User: The target is the exodeoxyribonuclease 7 small subunit: MTSRTDETANATALGYEQARDELIEVVRRLEAGGTTLEESLALWERGEELAKVCRTWLEGARKRLDAALAEEENAGDDSE

The starting binder is: SDEEEVLIKPLKIIKSVLSEIIEEAADVAEKLKKFGGNEEAMELKDTLESDIKIFGKPAEKLEKKIEKLMEEEEEDED

Predicted structure:
Amino acid sequence: MTSRTDETANATALGYEQARDELIEVVRRLEAGGTTLEESLALWERGEELAKVCRTWLEGARKRLDAALAEEENAGDDSE
Amino acid sequence: SDEEEVLIKPLKIIKSVLSEIIEEAADVAEKLKKFGGNEEAMELKDTLESDIKIFGKPAEKLEKKIEKLMEEEEEDED
Repeated sequence: MTSRTDETANATALGYEQARDELIEVVRRLEAGGTTLEESLALWERGEELAKVCRTWLEGARKRLDAALAEEENAGDDSE
Repeated sequence: SDEEEVLIKPLKIIKSVLSEIIEEAADVAEKLKKFGGNEEAMELKDTLESDIKIFGKPAEKLEKKIEKLMEEEEEDED
């Protein structure tokens, strides 16, 4: 009954959701303009970091789903 | 201008990364449909389908900005 377990699960979900929200904000600032070149490059670097977080999380989710789906398919696969 | 040219490549990279995120999210959402009896899987599927649209709009605006910057570079020919 500790919030640590919930916090860890929440941190993982918040990590993706926070990265998503922040990435969208970064892109909005780059789209709108009005930033200096230095600010734009910093936003770009931040955006790449945030995008990596999003992609890593999605890849992890895909791998877990693939493993779970393979487990169900093995129940139906008997020719080996 | 050299400063604008430096920005074009970073912006193209960000647009490309947004497209890759959209594609991966779509793939994960499709796999989640196969877990239709799981409420958490269904919620995540709905979230990812929403995220695809949320990323798509800024990606489109980025493309227009990149095109505009490239037009300005060509006008500097004179």

Where do they meet?

Model: The binder lays two helices against a helical face of the target. The first runs from target S40 and W44 past L58 to L69, while the second covers target Y16 through E31. Every structure and binding outcome here is computed from a model of the interface, not measured.

User: Binder I13, in the first helix, only grazes target W44 and E48. Would the I13T variant be a stronger or a weaker candidate?

Model: Neither; it is predicted to be equivalent. The threonine rests against target E48, and this peripheral position seems to tolerate a smaller, more polar residue. The starting binder remains the best design so far.

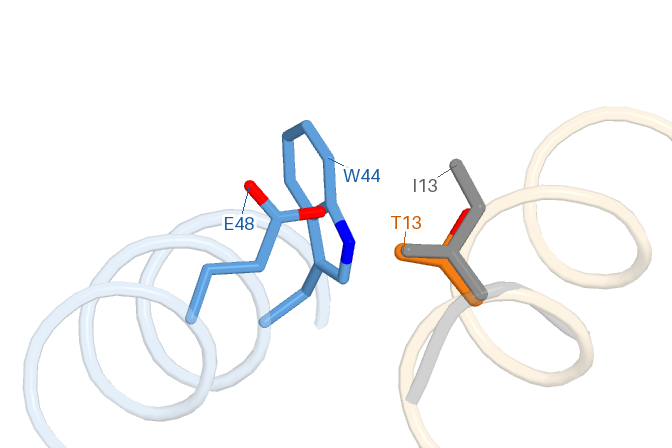
I13T beside target W44 and E48, with the old side chain gray, the new one orange and target residues blue. Throughout, dashed lines are the polar contacts of just the one model drawn; the text goes by what most predictions agree on, which may be fewer bonds.

User: Binder E3, near the start of that helix, brushes target L37. Tell me whether E3V gains or loses predicted affinity.

Model: Neither; predicted affinity is about the same. The valine has no lasting contact with the target, and the glutamate probably contributed little. The edit is not kept.

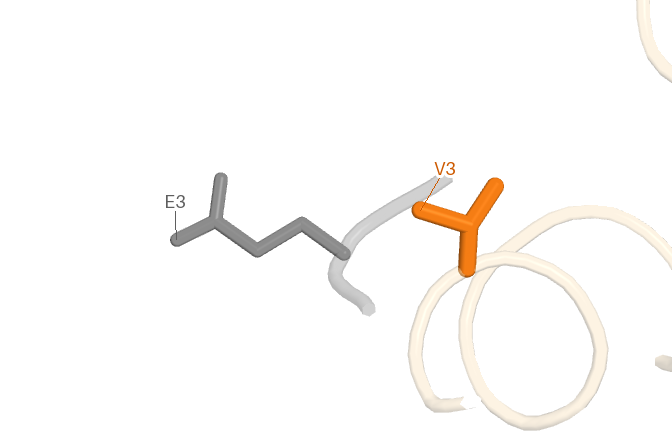
E3V, with the old binder laid onto the new pose and no target residue near enough to draw.

User: Binder L11, also in the first helix, sits against target L30. Any predicted binding penalty from L11Y?

Model: Yes, a penalty is predicted, so leucine stays. The tyrosine still meets target L30. Binder K65 loses touch with L30, but that also happens in the two neutral variants, so the contacts don't explain the decline. Perhaps the larger ring fits less comfortably.

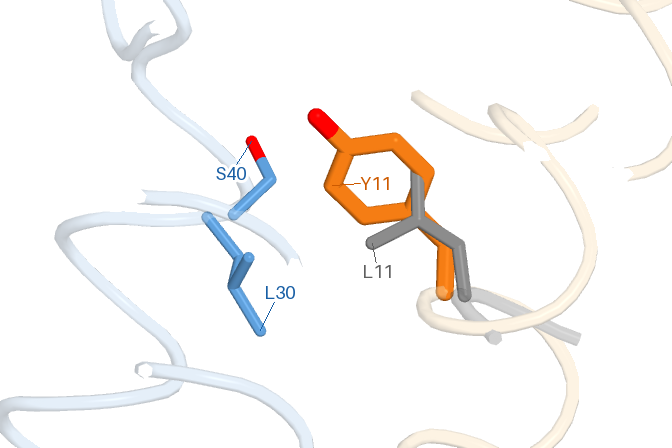
L11Y near target L30 and S40.

User: Binder L48, in the second helix, lies against target Y16 and L58. If we introduced L48P, should we expect improvement?

Model: No, expect a decline. The proline holds neither contact, and binder D51 no longer packs against target R20, though binder I54 now does. Proline lacks the backbone NH that a helix uses for hydrogen bonding, so distortion may add to the lost hydrophobic contact. Leucine stays.

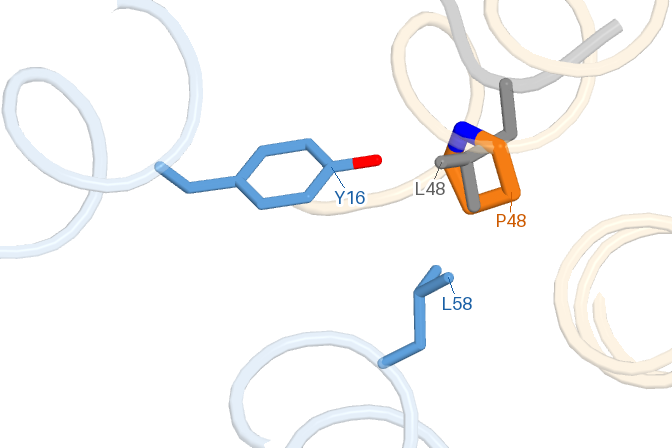
L48P with target Y16 and L58.

User: Binder K31, late in the first helix, touches target R62, L65 and D66, forming a salt bridge with D66. Is K31I a stronger or a weaker candidate?

Model: Neither; the prediction is about level. The isoleucine retains only target L65. The salt bridge therefore looks dispensable, or hydrophobic contact makes up for it. The edit is not adopted.

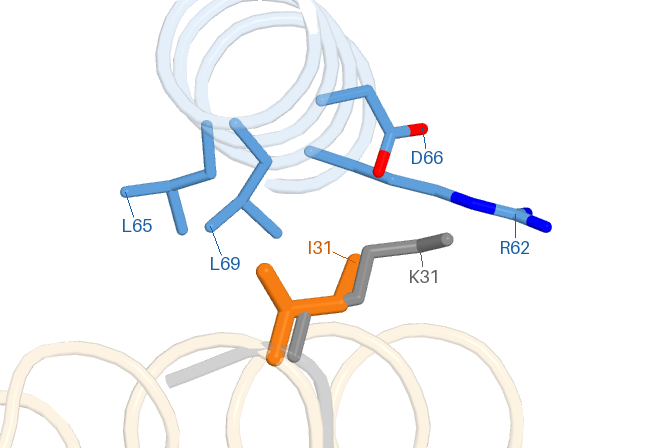
K31I among target R62, L65, D66 and L69.

User: Take that same lysine, with its bridge to target D66. Does K31W gain or lose predicted affinity?

Model: It loses a great deal of predicted affinity and is dropped. The model cannot place this variant on the target reliably, so its contacts are unknown. Since isoleucine is tolerated, the lost charge alone is an unlikely cause; tryptophan's rigid bulk is more plausible.

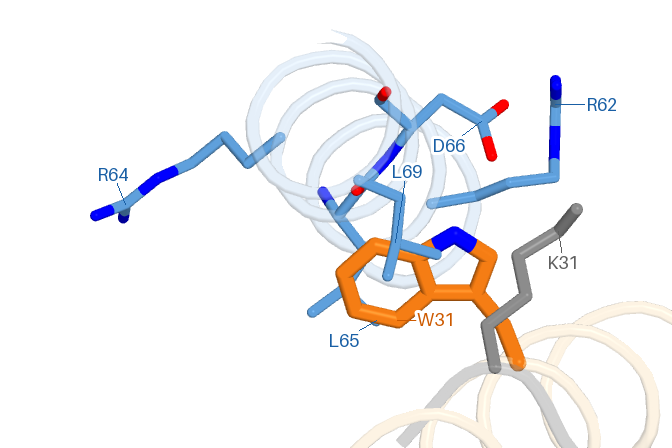
K31W laid onto the earlier design's pose, near target R62, R64, L65, D66 and L69.

User: Binder A59, in the second helix, has no consistent target contact. Any predicted penalty from A59L?

Model: Yes, the model predicts a penalty, and alanine stays. The leucine doesn't engage the target either, so the contacts offer no clear explanation. A larger side chain might disturb how the binder's own helices fit together.

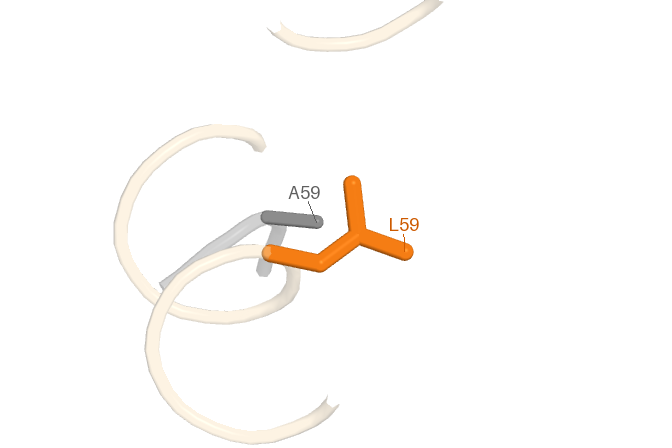
A59L, with no target residue close enough to show.

User: Binder E24, in the first helix, leans on target L58 and forms a salt bridge with target R62. Should we expect E24D to improve the binder?

Model: Yes, improvement is expected. The aspartate keeps target L58 but switches its salt bridge to target R55, which also pairs with binder E20. Being one carbon shorter, it may hold its charge in a better place for that arginine. E24D is carried forward in the new best design so far.

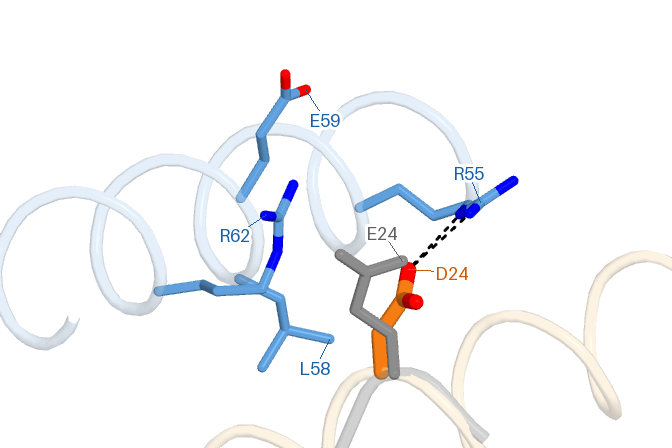
E24D with target R55, L58, E59 and R62.

User: Binder I21, midway along the first helix, nestles against target A51, C54 and R55. Would adding I21V make a stronger or a weaker candidate?

Model: Far weaker, according to the prediction. The valine touches the same residues, while binder P58 loses target I24 and binder L62 gains target E31. Those shifts hardly account for so large a drop. Valine is one carbon smaller and may leave a snug hydrophobic site underfilled. Isoleucine stays.

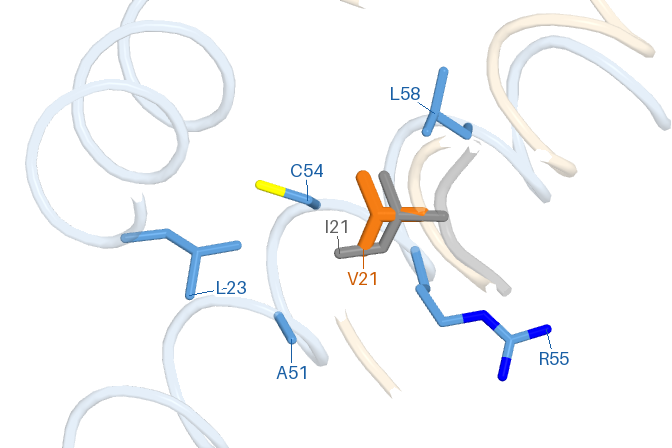
I21V among target L23, A51, C54, R55 and L58.

User: Binder P58, within the second helix, rests on target I24 and V27. Tell me whether P58Q gains or loses predicted affinity.

Model: It gains predicted affinity. The glutamine keeps both contacts and adds a hydrogen bond to the backbone of target I24. Elsewhere, binder I13 picks up target E48, and binder L62 picks up target E31. The new bond may help, as may freeing the helix of a proline. P58Q joins E24D in the best design so far.

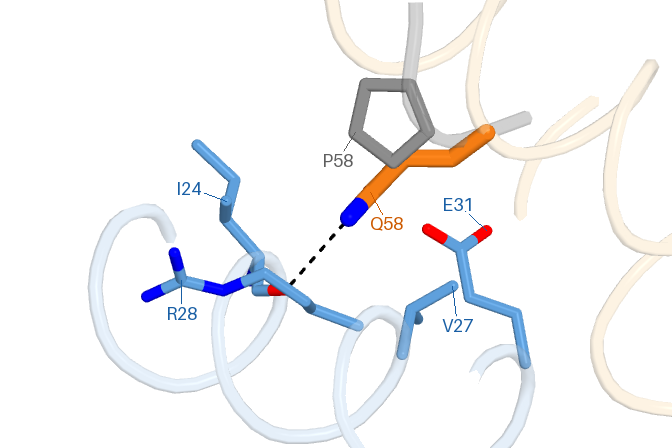
P58Q beside target I24, V27, R28 and E31.

User: Binder E20, in the first helix, lies against target R55 and forms a salt bridge with it. Any predicted penalty from E20D?

Model: None is predicted, and no bonus either. The aspartate preserves both the packing and the bridge, suggesting that the flexible arginine accommodates either length. The edit is not carried forward.

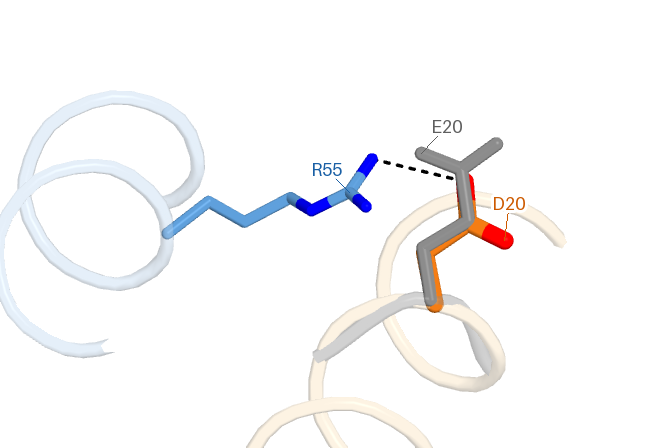
E20D next to target R55.

User: Binder I14, in the first helix, fits against target W44 and G47. If we introduced I14Y, should we expect improvement?

Model: No, expect a steep decline. The tyrosine keeps those contacts, reaches target L30 and hydrogen-bonds to the backbone of target L43 and W44. However, binder I13, V17 and L18 lose target E48, A51 and L23, respectively. The ring probably props the helix away from the target, costing more than its new bonds supply. Isoleucine stays.

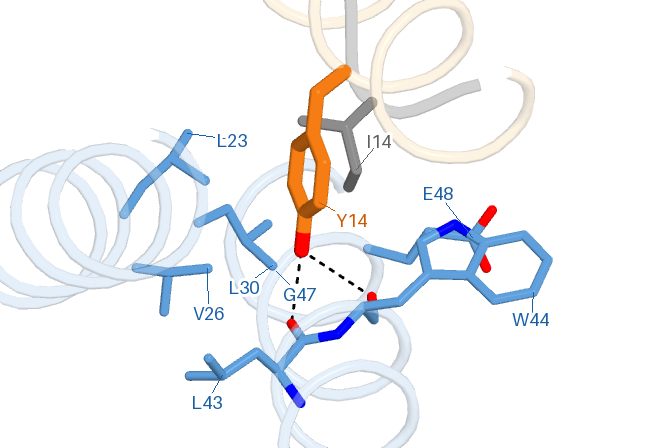
I14Y surrounded by target L23, V26, L30, L43, W44, G47 and E48.

User: Binder I54, in the second helix, touches target I24. Is I54A a stronger or a weaker candidate?

Model: Neither; it is modelled as equivalent and is not kept. The alanine only skims target I24. Contacts shift elsewhere: binder Q58 loses its hydrogen bond, for instance, while binder P10 gains one to target W44 through the backbone. Neither the isoleucine's bulk nor the glutamine's bond appears essential.

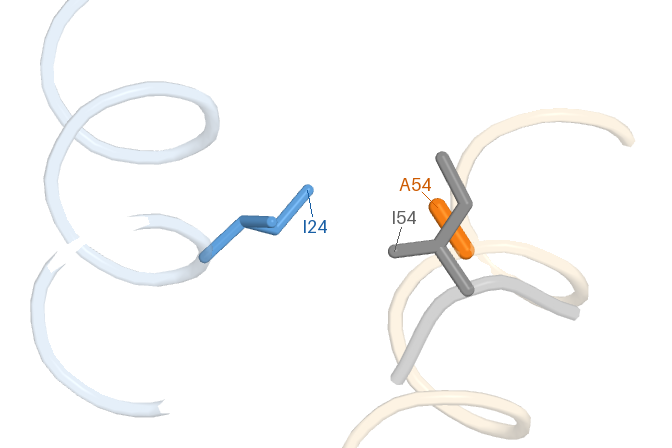
I54A beside target I24.

User: Binder L18, in the first helix, presses against target L23 and V27. Does L18G gain or lose predicted affinity?

Model: Predicted affinity falls sharply, so leucine stays. Glycine has no side chain to reach either residue. It likely leaves a hole in the hydrophobic interface, and its flexibility may loosen the helix too.

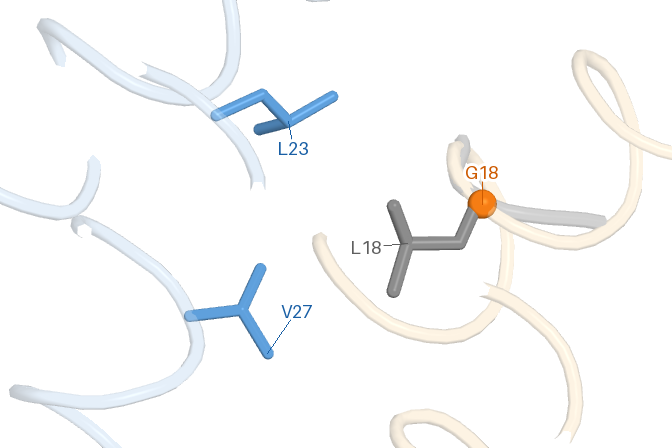
L18G opposite target L23 and V27.

User: Binder T47, in the second helix, makes only glancing contact with target R20. Any predicted penalty from T47S?

Model: None, and no predicted bonus. The serine is just as marginal to target R20, so threonine's methyl group probably does little there. Binder V28 gains contact with target A61, without evident benefit. The best design so far is unchanged.

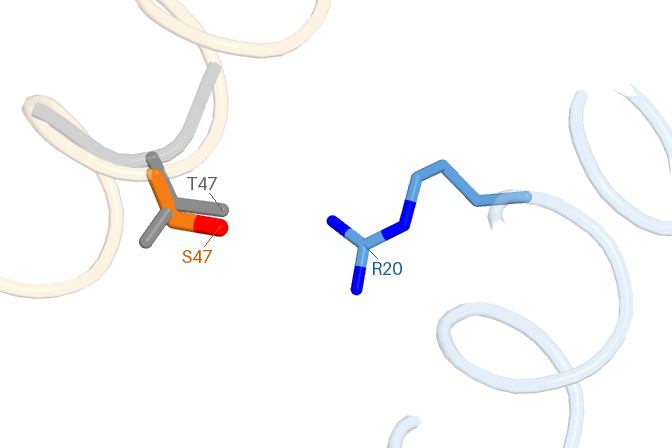
T47S near target R20.

User: Return to binder I21, against target A51, C54 and R55. Should we expect I21H to improve the binder?

Model: No, expect a decline. The histidine keeps target C54 and packs against and hydrogen-bonds to target Y16, but gives up A51 and R55. Binder E20 also stops packing against target R55, and binder A25 loses target L58. Together with the valine variant, this suggests the site needs isoleucine's particular size and hydrophobic shape, so it stays.

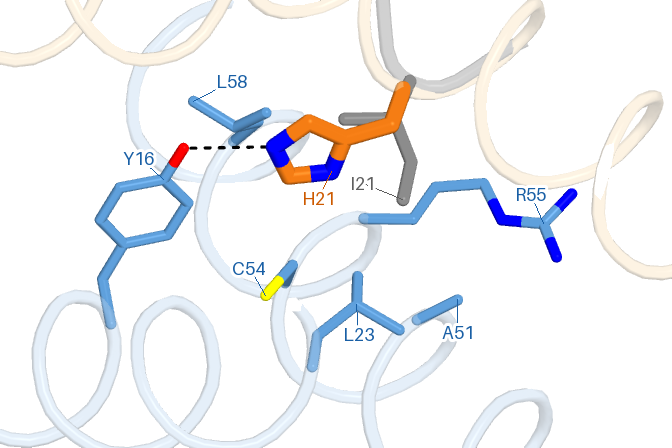
I21H among target Y16, L23, A51, C54, R55 and L58.

User: Binder P10, in the first helix, lies against target W44. Would P10I be a stronger or a weaker candidate?

Model: Stronger, the model predicts, and the edit is kept. The isoleucine holds target W44 and also reaches L30, S40 and L41, although binder I13 loses target E48. It probably fills a largely hydrophobic patch that proline only partly covers, and may steady the helix as well.

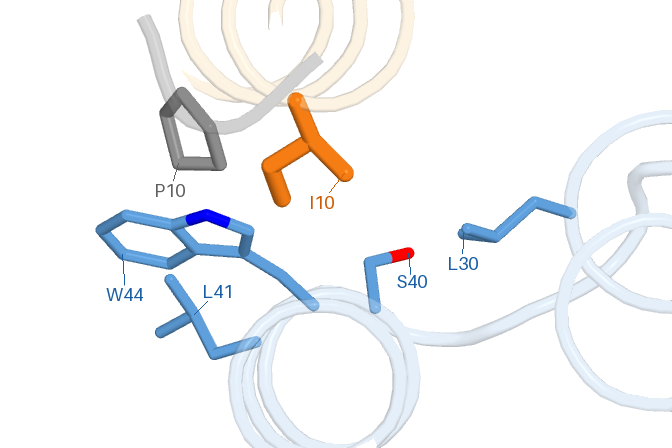
P10I with target L30, S40, L41 and W44.

User: Which design is best overall?

Model: The one combining E24D, P58Q and P10I. It is predicted to bind far better than the start, with a confidently modelled interface.

Its sequence is: SDEEEVLIKILKIIKSVLSEIIEDAADVAEKLKKFGGNEEAMELKDTLESDIKIFGKQAEKLEKKIEKLMEEEEEDED

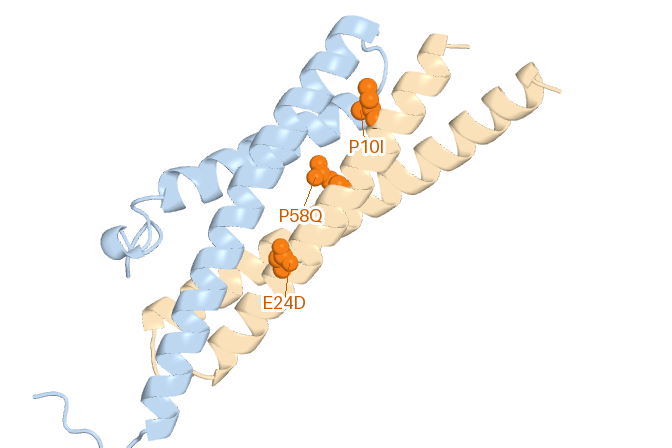
The final complex, with the target pale blue, the binder pale orange and side chains that differ from the start as orange spheres.

User: What does this target want from a binder?

Model: The predictions favor a closely fitted aliphatic stripe along the binder's first helix: I10 against target L30, L41 and W44, L11 against L30, I14 against W44, L18 against L23 and V27, and I21 against A51, C54 and R55. On the second helix, they favor binder L48 against target Y16 and L58, and Q58 against target I24 and V27.

Beside that stripe, they favor acidic residues facing target R55, with either length at binder position 20 and aspartate at 24. Binder positions 3, 13, 47 and 54 tolerate the edits tried, and 31 accepts lysine or isoleucine.

The predictions argue against aromatic rings at binder positions 11, 14, 21 and 31, shrinking 18 or 21, leucine at 59, and proline at 10, 48 or 58. Above all, they favor side chains that fill the hydrophobic face without crowding it, even over ones that add hydrogen bonds.